# Shaping a minibinder for a Crp-type HTH protein

The surface this minibinder covers is a patchwork of helices, strands and loops, with hydrophobic side chains lying among charged ones. It belongs to an HTH crp-type domain-containing protein from Pseudolabrys sp. Root1462. All structures and effects on binding described here are computed by a prediction model, not measured in a laboratory.

Target sequence: MFEIITKLWAEERAQADELIVSLGRRRGEGRIAQLILFLMKKLVDRGMVTGQTMMFPLRQSHIADATGLTAVHVSKVLGDFQRKDLIRIENRSLAILNAEGLQRIVAS

The starting binder has 68 residues, forming two helices joined by a loop: SPEALAEALAVLQGRFEALAELMVREIEAGGPPDTPEEIRRMTEELERLLREQIRKARERLARERRAQ

The predicted pose of the binder on its target:
Amino acid sequence: MFEIITKLWAEERAQADELIVSLGRRRGEGRIAQLILFLMKKLVDRGMVTGQTMMFPLRQSHIADATGLTAVHVSKVLGDFQRKDLIRIENRSLAILNAEGLQRIVAS
Amino acid sequence: SPEALAEALAVLQGRFEALAELMVREIEAGGPPDTPEEIRRMTEELERLLREQIRKARERLARERRAQ
């Protein structure tokens, strides 16, 4: 019984992963930008943010799981965002430096 | 297909919600994990939250099918 349920969940996860991957590589930056803005709003709504900086305990593999990208691709995109002064990541915190810039990436 | 695209976007949104819940819980628990044990626990908790999202999606689909 439990093995059958566990296999069904694994199959559904795999099918969902394929659906997200079908959204295509060119929208991967947009999904990461959207995620960052979404997380910031969630923490602001809960009163857990000072300024534009949130504690960011998430690992690149967790971001990859949520966006349907590889951890390597996530690492590249986050690096690109930092080089463009859109965000800064340090001491397990993430600061949004240019929210409008992130939103433009989501919209593109 | 428009139906497949809509489903993909709904799954993406559910995954964003699961990740947000994990993040809030980790922050409330005292901040970023430092040890391999804490990281493993965080990864296991995310997997549980993602499974809940899959269950919710299946329940919604079943309700929509019965309504037709």

Each round mutates the template, the best design so far, and is compared with it. Mutations always refer to the binder.

## Round 1

Do p.Phe16Ser and p.Leu19Trp leave predicted binding better or worse than the template's?

Far worse. In the first helix, Phe16 lies against target Gln34, Leu35 and Phe38, whereas serine reaches only Phe38. Tryptophan at 19 gains a hydrogen bond to target Asp65 but loses target Leu35, and the binder shifts. Shrinking one hydrophobic side chain while enlarging its neighbor probably spoils the fit.

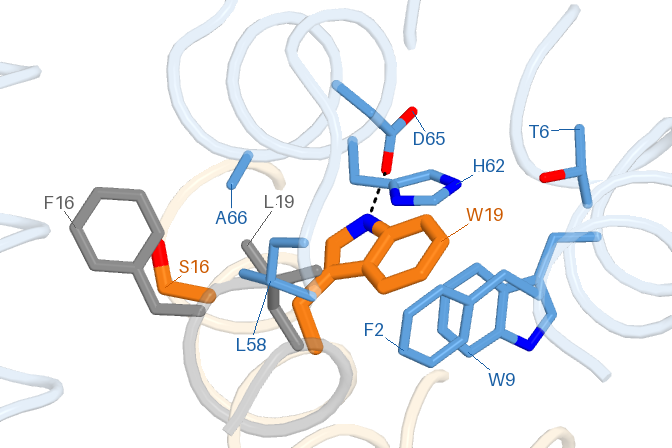
Mutations p.Phe16Ser and p.Leu19Trp near target Trp9, Leu58, His62 and Asp65, with old side chains gray, new ones orange and target residues blue. Each close-up shows one of several predicted models, with close polar atoms joined by dashes; some don't hold up in repeat predictions, and the text doesn't count them.

## Round 2

Is the variant with p.Val24Ile, p.Ile27Ala and p.Leu46Ala predicted to hold the target more tightly?

Seemingly not; its grip loosens. Ile24 adds target Leu43, but Ala27 only grazes the methionines of a patch that isoleucine covers: target Leu43, Met48, Met55 and Pro57. In the second helix, Ala46 gives up target His62, and the binder moves. The two truncations are the likelier cause.

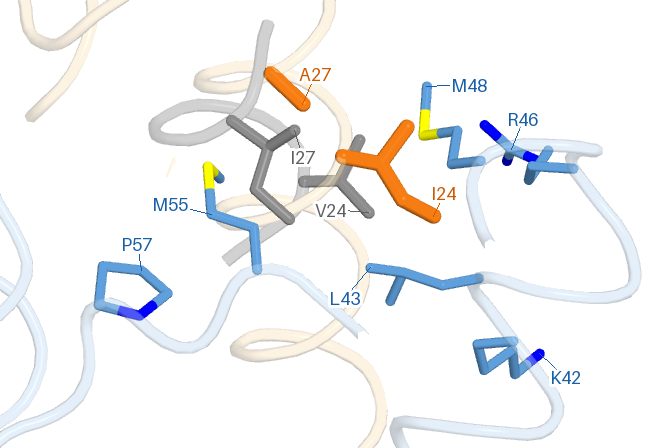
Mutations p.Val24Ile and p.Ile27Ala beside target Leu43, Arg46, Met48, Met55 and Pro57.

## Round 3

How should the variant with p.Phe16Leu, p.Pro32Ala, p.Asp34Glu and p.Ile39Phe rank in predicted binding?

Far below the template. All four original residues touch the target, but the variant cannot be placed reliably, so its contacts offer no explanation.

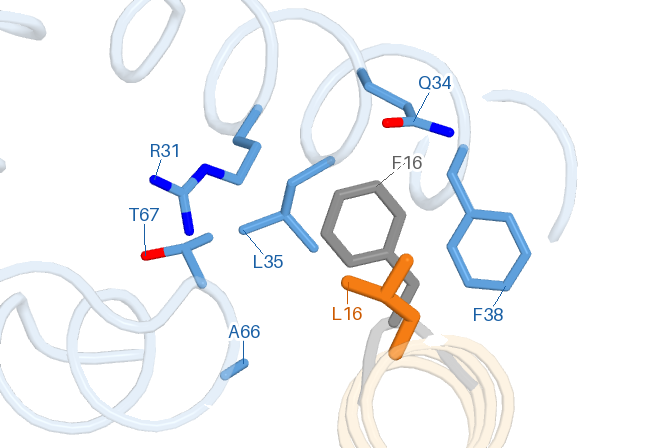
Mutation p.Phe16Leu with target Gln34, Leu35 and Phe38.

## Round 4

Is binding predicted to be better or worse with p.Pro32Asp, p.Pro33Ala and p.Asp34Pro?

Neither; it looks about equal. The binder's loop loses Pro32's contacts with target Met55 and Pro57, along with the salt bridge from Asp34 to target Arg92. These contacts appear dispensable.

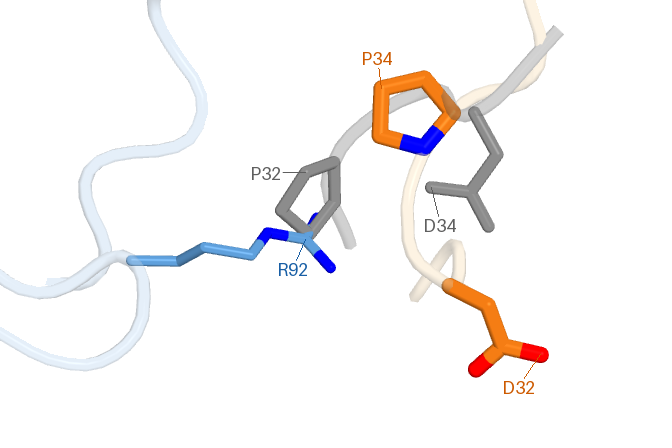
Mutations p.Pro32Asp and p.Asp34Pro near target Arg92, with the old binder overlaid on the new pose.

## Round 5

Do p.Glu17Phe, p.Pro32Phe and p.Asp34Arg tighten the modelled grip?

Seemingly not; it loosens greatly. Phe17 still touches target Phe38 and Lys42 but cannot replace glutamate's salt bridge to that lysine. Phe32 keeps only target Arg92, and Arg34 finds no lasting partner. Given the loop's tolerance in round 4, the lost Lys42 bridge is a reasonable suspect, though repulsion between Arg34 and target Arg92 could contribute.

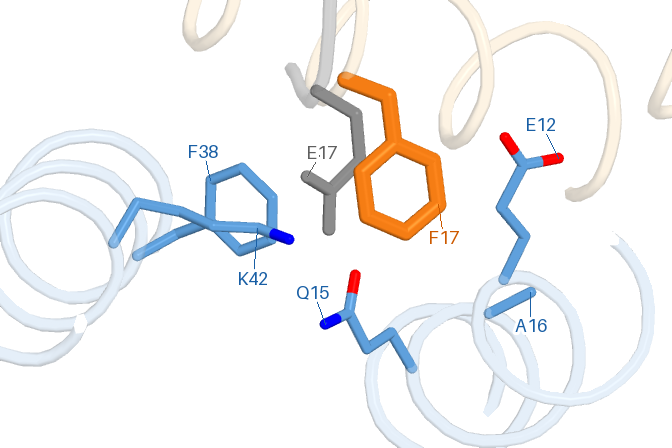
Mutation p.Glu17Phe near target Gln15, Phe38 and Lys42, with the old binder overlaid.

## Round 6

Where does predicted binding rank with p.Glu7Trp, p.Met42His, p.Leu46Asn and p.Arg55Val?

Below the template. Trp7 makes new contacts with target Gln15, Ala16 and Leu19, while position 55 stays off the interface. The polar replacements at 42 and 46 both leave target His62, and Thr43's hydrogen bond to it disappears. Uncovering this histidine may cost more than the tryptophan gains.

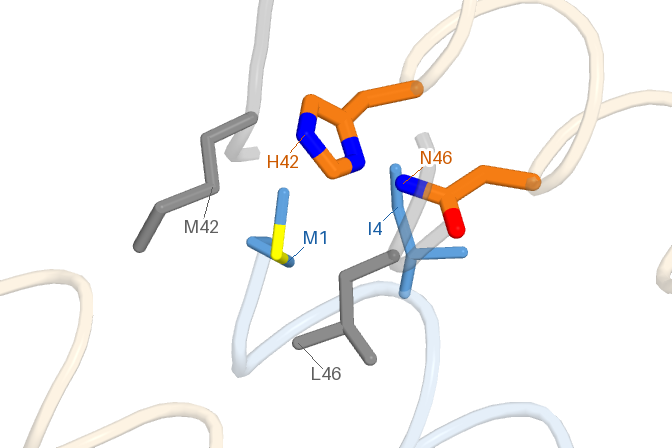
Mutations p.Met42His and p.Leu46Asn near target Met1 and Ile4, with the old binder overlaid.

## Round 7

Do p.Leu9Val, p.Ile39Glu and p.Thr43Asp leave predicted binding better or worse?

Better, and this variant becomes the template. Val9 meets target Ile20 and Leu23, where leucine has no stable contact. Asp43 preserves the hydrogen bond to target His62 and adds a salt bridge to target Arg59, which Glu39 only brushes. Negative charge plausibly suits this basic spot, though no mutation is tested alone.

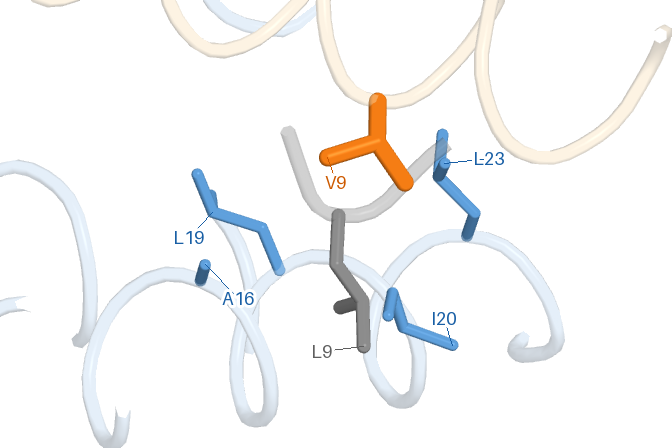
Mutation p.Leu9Val with target Ala16, Leu19, Ile20 and Leu23.

## Round 8

Is the variant with p.Pro32Trp and p.Leu50Met expected to hold on more tightly?

Seemingly yes, and both mutations carry forward. Proline touches target Pro57 and Arg92; the broad tryptophan ring also covers target Met55 and Phe56. Flexible Met50 reaches target Asp65 and Ala66, which leucine does not reliably do. Either added surface could explain the gain.

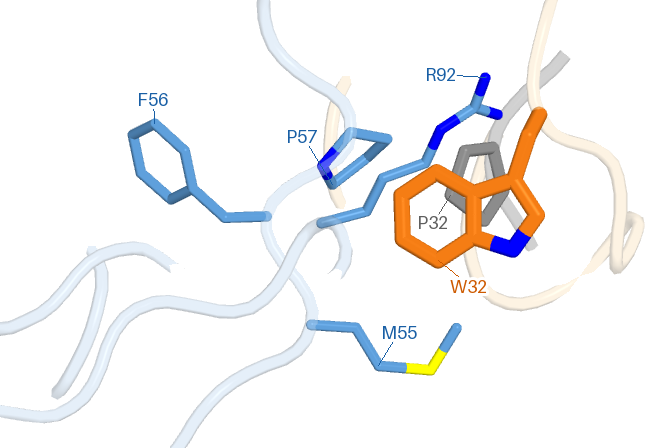
Mutation p.Pro32Trp beside target Met55, Phe56, Pro57 and Arg92.

## Round 9

How should the variant with p.Val24Ile, p.Trp32Gln, p.Leu46Phe and p.Ile54Val rank in predicted binding?

Above the template, which it replaces. Ile24 adds target Leu43 to valine's contacts with target Arg46 and Met48, and Phe46 keeps target His62 covered. Neither Gln32 nor Val54 engages the target consistently, so the tryptophan is evidently not essential. Fuller packing at 24 or 46 may be responsible. Ile24 also appears in round 2, but there it comes with two truncations.

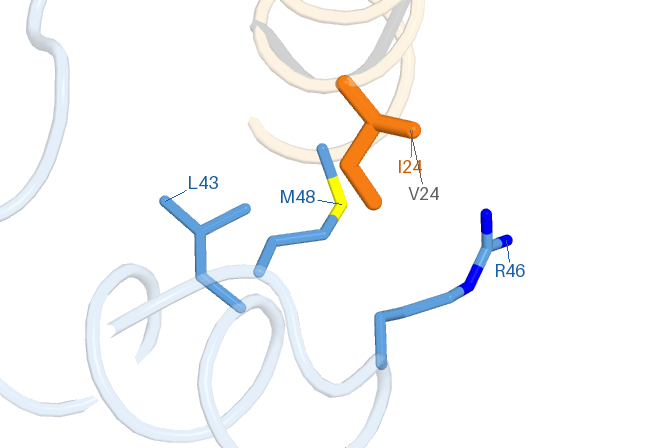
Mutation p.Val24Ile beside target Leu43, Arg46 and Met48, with the old binder overlaid.

## Round 10

Is modelled binding better or worse with p.Leu12Glu, p.Glu17Lys and p.Asp43Glu?

Worse. Glu12 loses leucine's contacts with target Ile20 and Arg31. Lys17 reverses the charge that pairs with target Lys42, ending that salt bridge. Glu43 retains target His62 but drops the bridge to target Arg59, which Glu39 takes over. Any of these losses could matter.

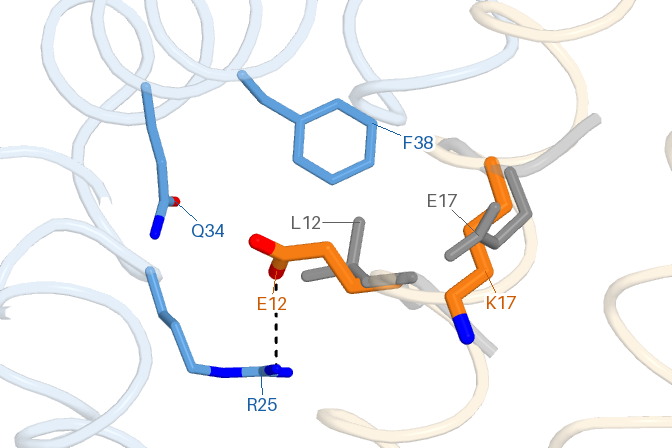
Mutations p.Leu12Glu and p.Glu17Lys near target Arg25, Gln34 and Phe38, with the old binder overlaid.

## Round 11

Do p.Ala8Lys and p.Arg58Leu tighten the predicted grip?

Seemingly not; it stays similar, and the template is kept. Ala8 rests on target Leu19 and Leu23, while lysine just skims Leu23. Position 58 loses only glancing contacts. Nearby Leu5 and Val9 pick up contacts on the same target helix, perhaps compensating.

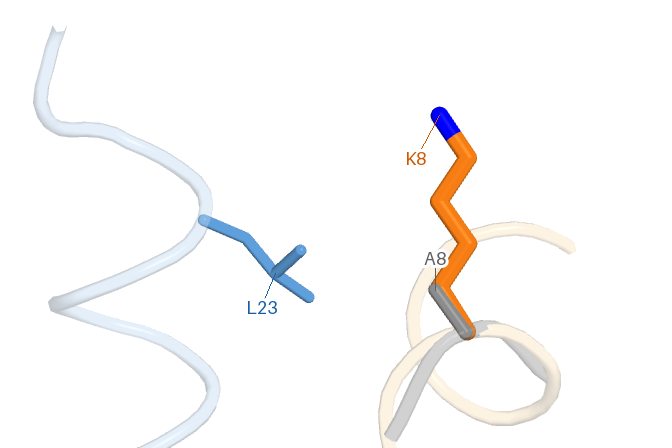
Mutation p.Ala8Lys near target Leu23, with the old binder overlaid.

## Round 12

Where should p.Phe16Tyr with p.Ile27Ala rank in predicted binding?

Below the template. Tyr16 stays against target Leu35, Phe38 and Ala66 and adds a hydrogen bond to the backbone of target Arg31. Ala27 keeps target Met55 but loses Leu43, Met48 and Pro57. As in round 2, alanine looks too small for this patch, although the tyrosine may share the cost.

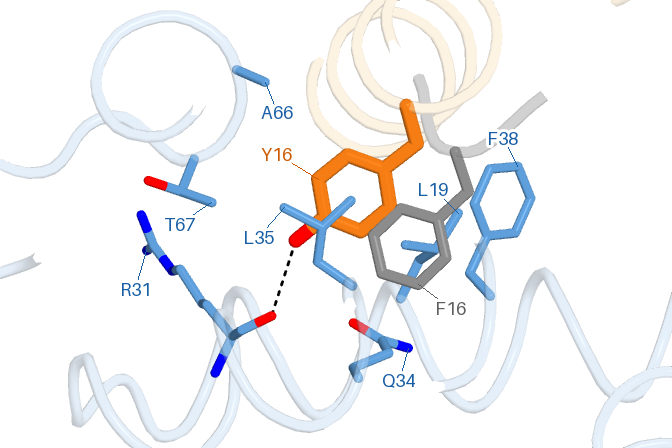
Mutation p.Phe16Tyr among target Arg31, Leu35, Phe38 and Ala66.

## Round 13

Do p.Ala8Ser, p.Arg15Gln and p.Met23Ile leave predicted binding better or worse?

Worse. Arg15, despite lying near target Arg13, forms a salt bridge with target Asp17 and a hydrogen bond to the backbone of target Asp65. Glutamine trades these for a backbone bond to target Ala66. Ser8 scarcely reaches the target, while Ile23 keeps methionine's partners, target Leu39, Leu43, Pro57 and Leu58. Losing the arginine is the most visible explanation.

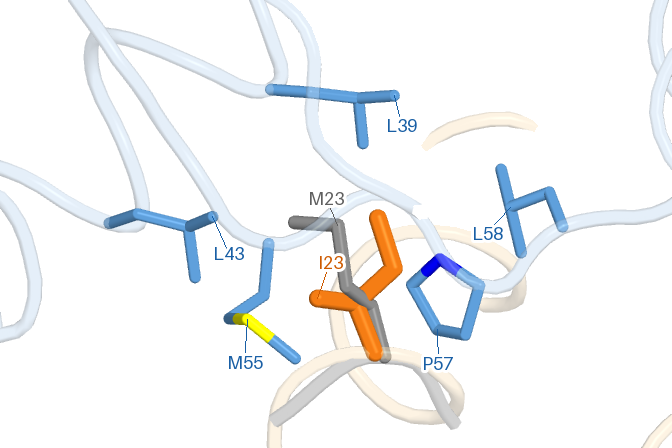
Mutation p.Met23Ile among target Leu39, Leu43, Pro57 and Leu58, with the old binder overlaid.

## Round 14

Is the variant with p.Ile24Thr and p.Met50Pro predicted to hold on more tightly?

Seemingly not; its grip weakens sharply. Thr24 hydrogen-bonds to target Arg46 but loses hydrophobic contact with target Leu43. Pro50 gives up target Asp65 and, lacking a backbone amide hydrogen, may also distort the second helix.

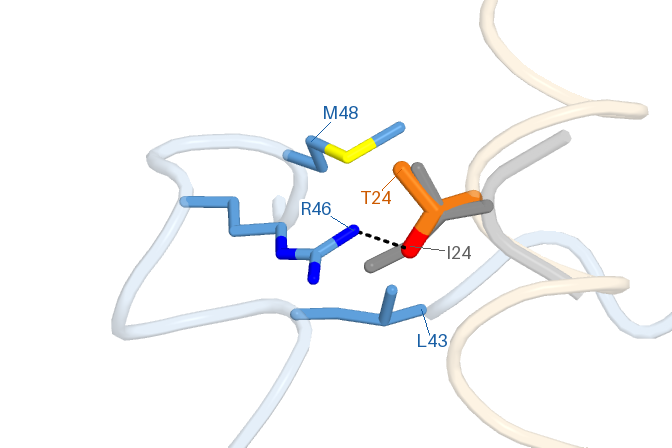
Mutation p.Ile24Thr beside target Leu43, Arg46 and Met48.

## Round 15

How does predicted binding rank with p.Ala8Val, p.Arg15Lys, p.Glu21Asp and p.Asp34Asn?

Below the template. Lys15 keeps the positive charge but touches only target Ala66, suggesting that arginine's reach and branched tip matter. Val8 and Asp21 make no lasting contact, and Asn34 loses the bridge to target Arg92, a loss tolerated in round 4.

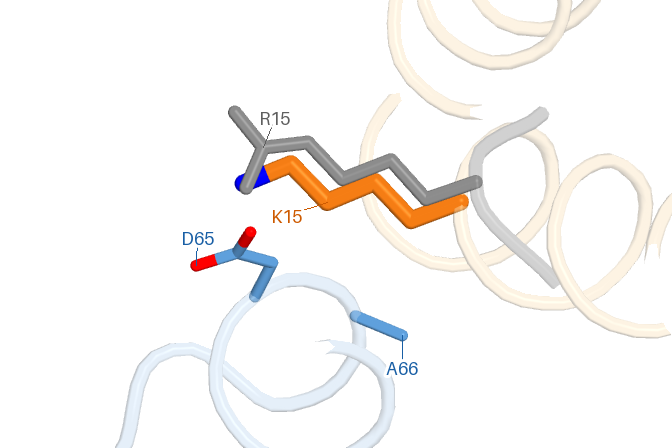
Mutation p.Arg15Lys near target Asp65 and Ala66, with the old binder overlaid.

## Round 16

Is binding expected to be better or worse with p.Phe16Tyr, p.Ile27Val and p.Asp43Glu?

Worse. Tyr16 again bonds to the backbone of target Arg31. Val27 keeps target Met48 and Met55 but falls short of Leu43 and Pro57, and Glu43 again loses the bridge to target Arg59. Even conservative swaps may upset the fit, though their separate effects are unknown.

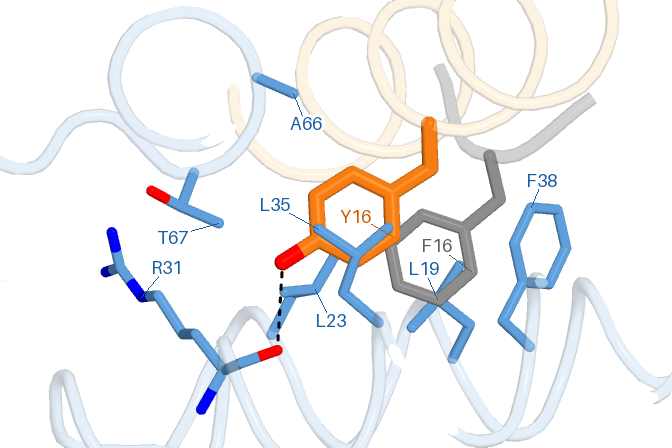
Mutation p.Phe16Tyr among target Arg31, Leu35, Phe38, Ala66 and Thr67.

## What the target wants

The best design comes from round 9. It has a confidently modelled interface and is predicted to bind far better than the start. It carries p.Leu9Val, p.Val24Ile, p.Pro32Gln, p.Ile39Glu, p.Thr43Asp, p.Leu46Phe, p.Leu50Met and p.Ile54Val.

Final sequence: SPEALAEAVAVLQGRFEALAELMIREIEAGGQPDTPEEERRMDEEFERLMREQVRKARERLARERRAQ

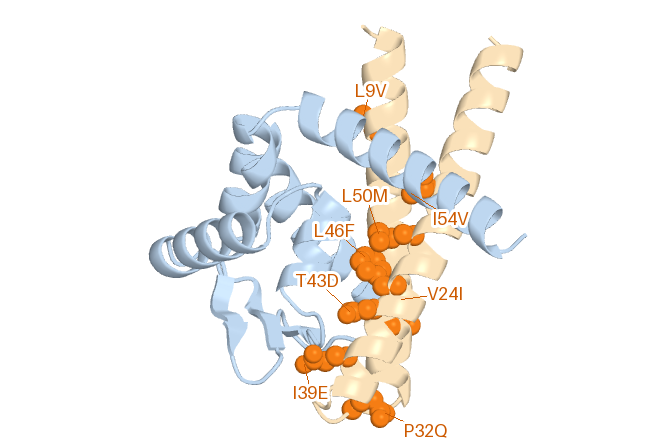
The final complex, with the target pale blue, the binder pale orange and side chains that differ from the start as orange spheres.

Because mutations come in groups, the preferences at single positions are inferences. The predictions favor a hydrophobic face on the binder's first helix: Leu12 against target Ile20, Phe16 against target Leu35 and Phe38, Leu19 and Met23 around target Leu58, and isoleucines at 24 and 27 over target Leu43 and Met48. On the second helix, they favor Met42 and Phe46 covering target His62, with Met50 reaching target Asp65.

Around that face, they favor complementary charges: Arg15 for target Asp17, Glu17 for target Lys42, and Asp43 for target Arg59. The loop tolerates several changes and seems to contribute less.

The predictions argue against shrinking Ile27, replacing Phe16 or Arg15, removing the negative charge at 17, putting small or polar residues at 46, and placing proline within the second helix.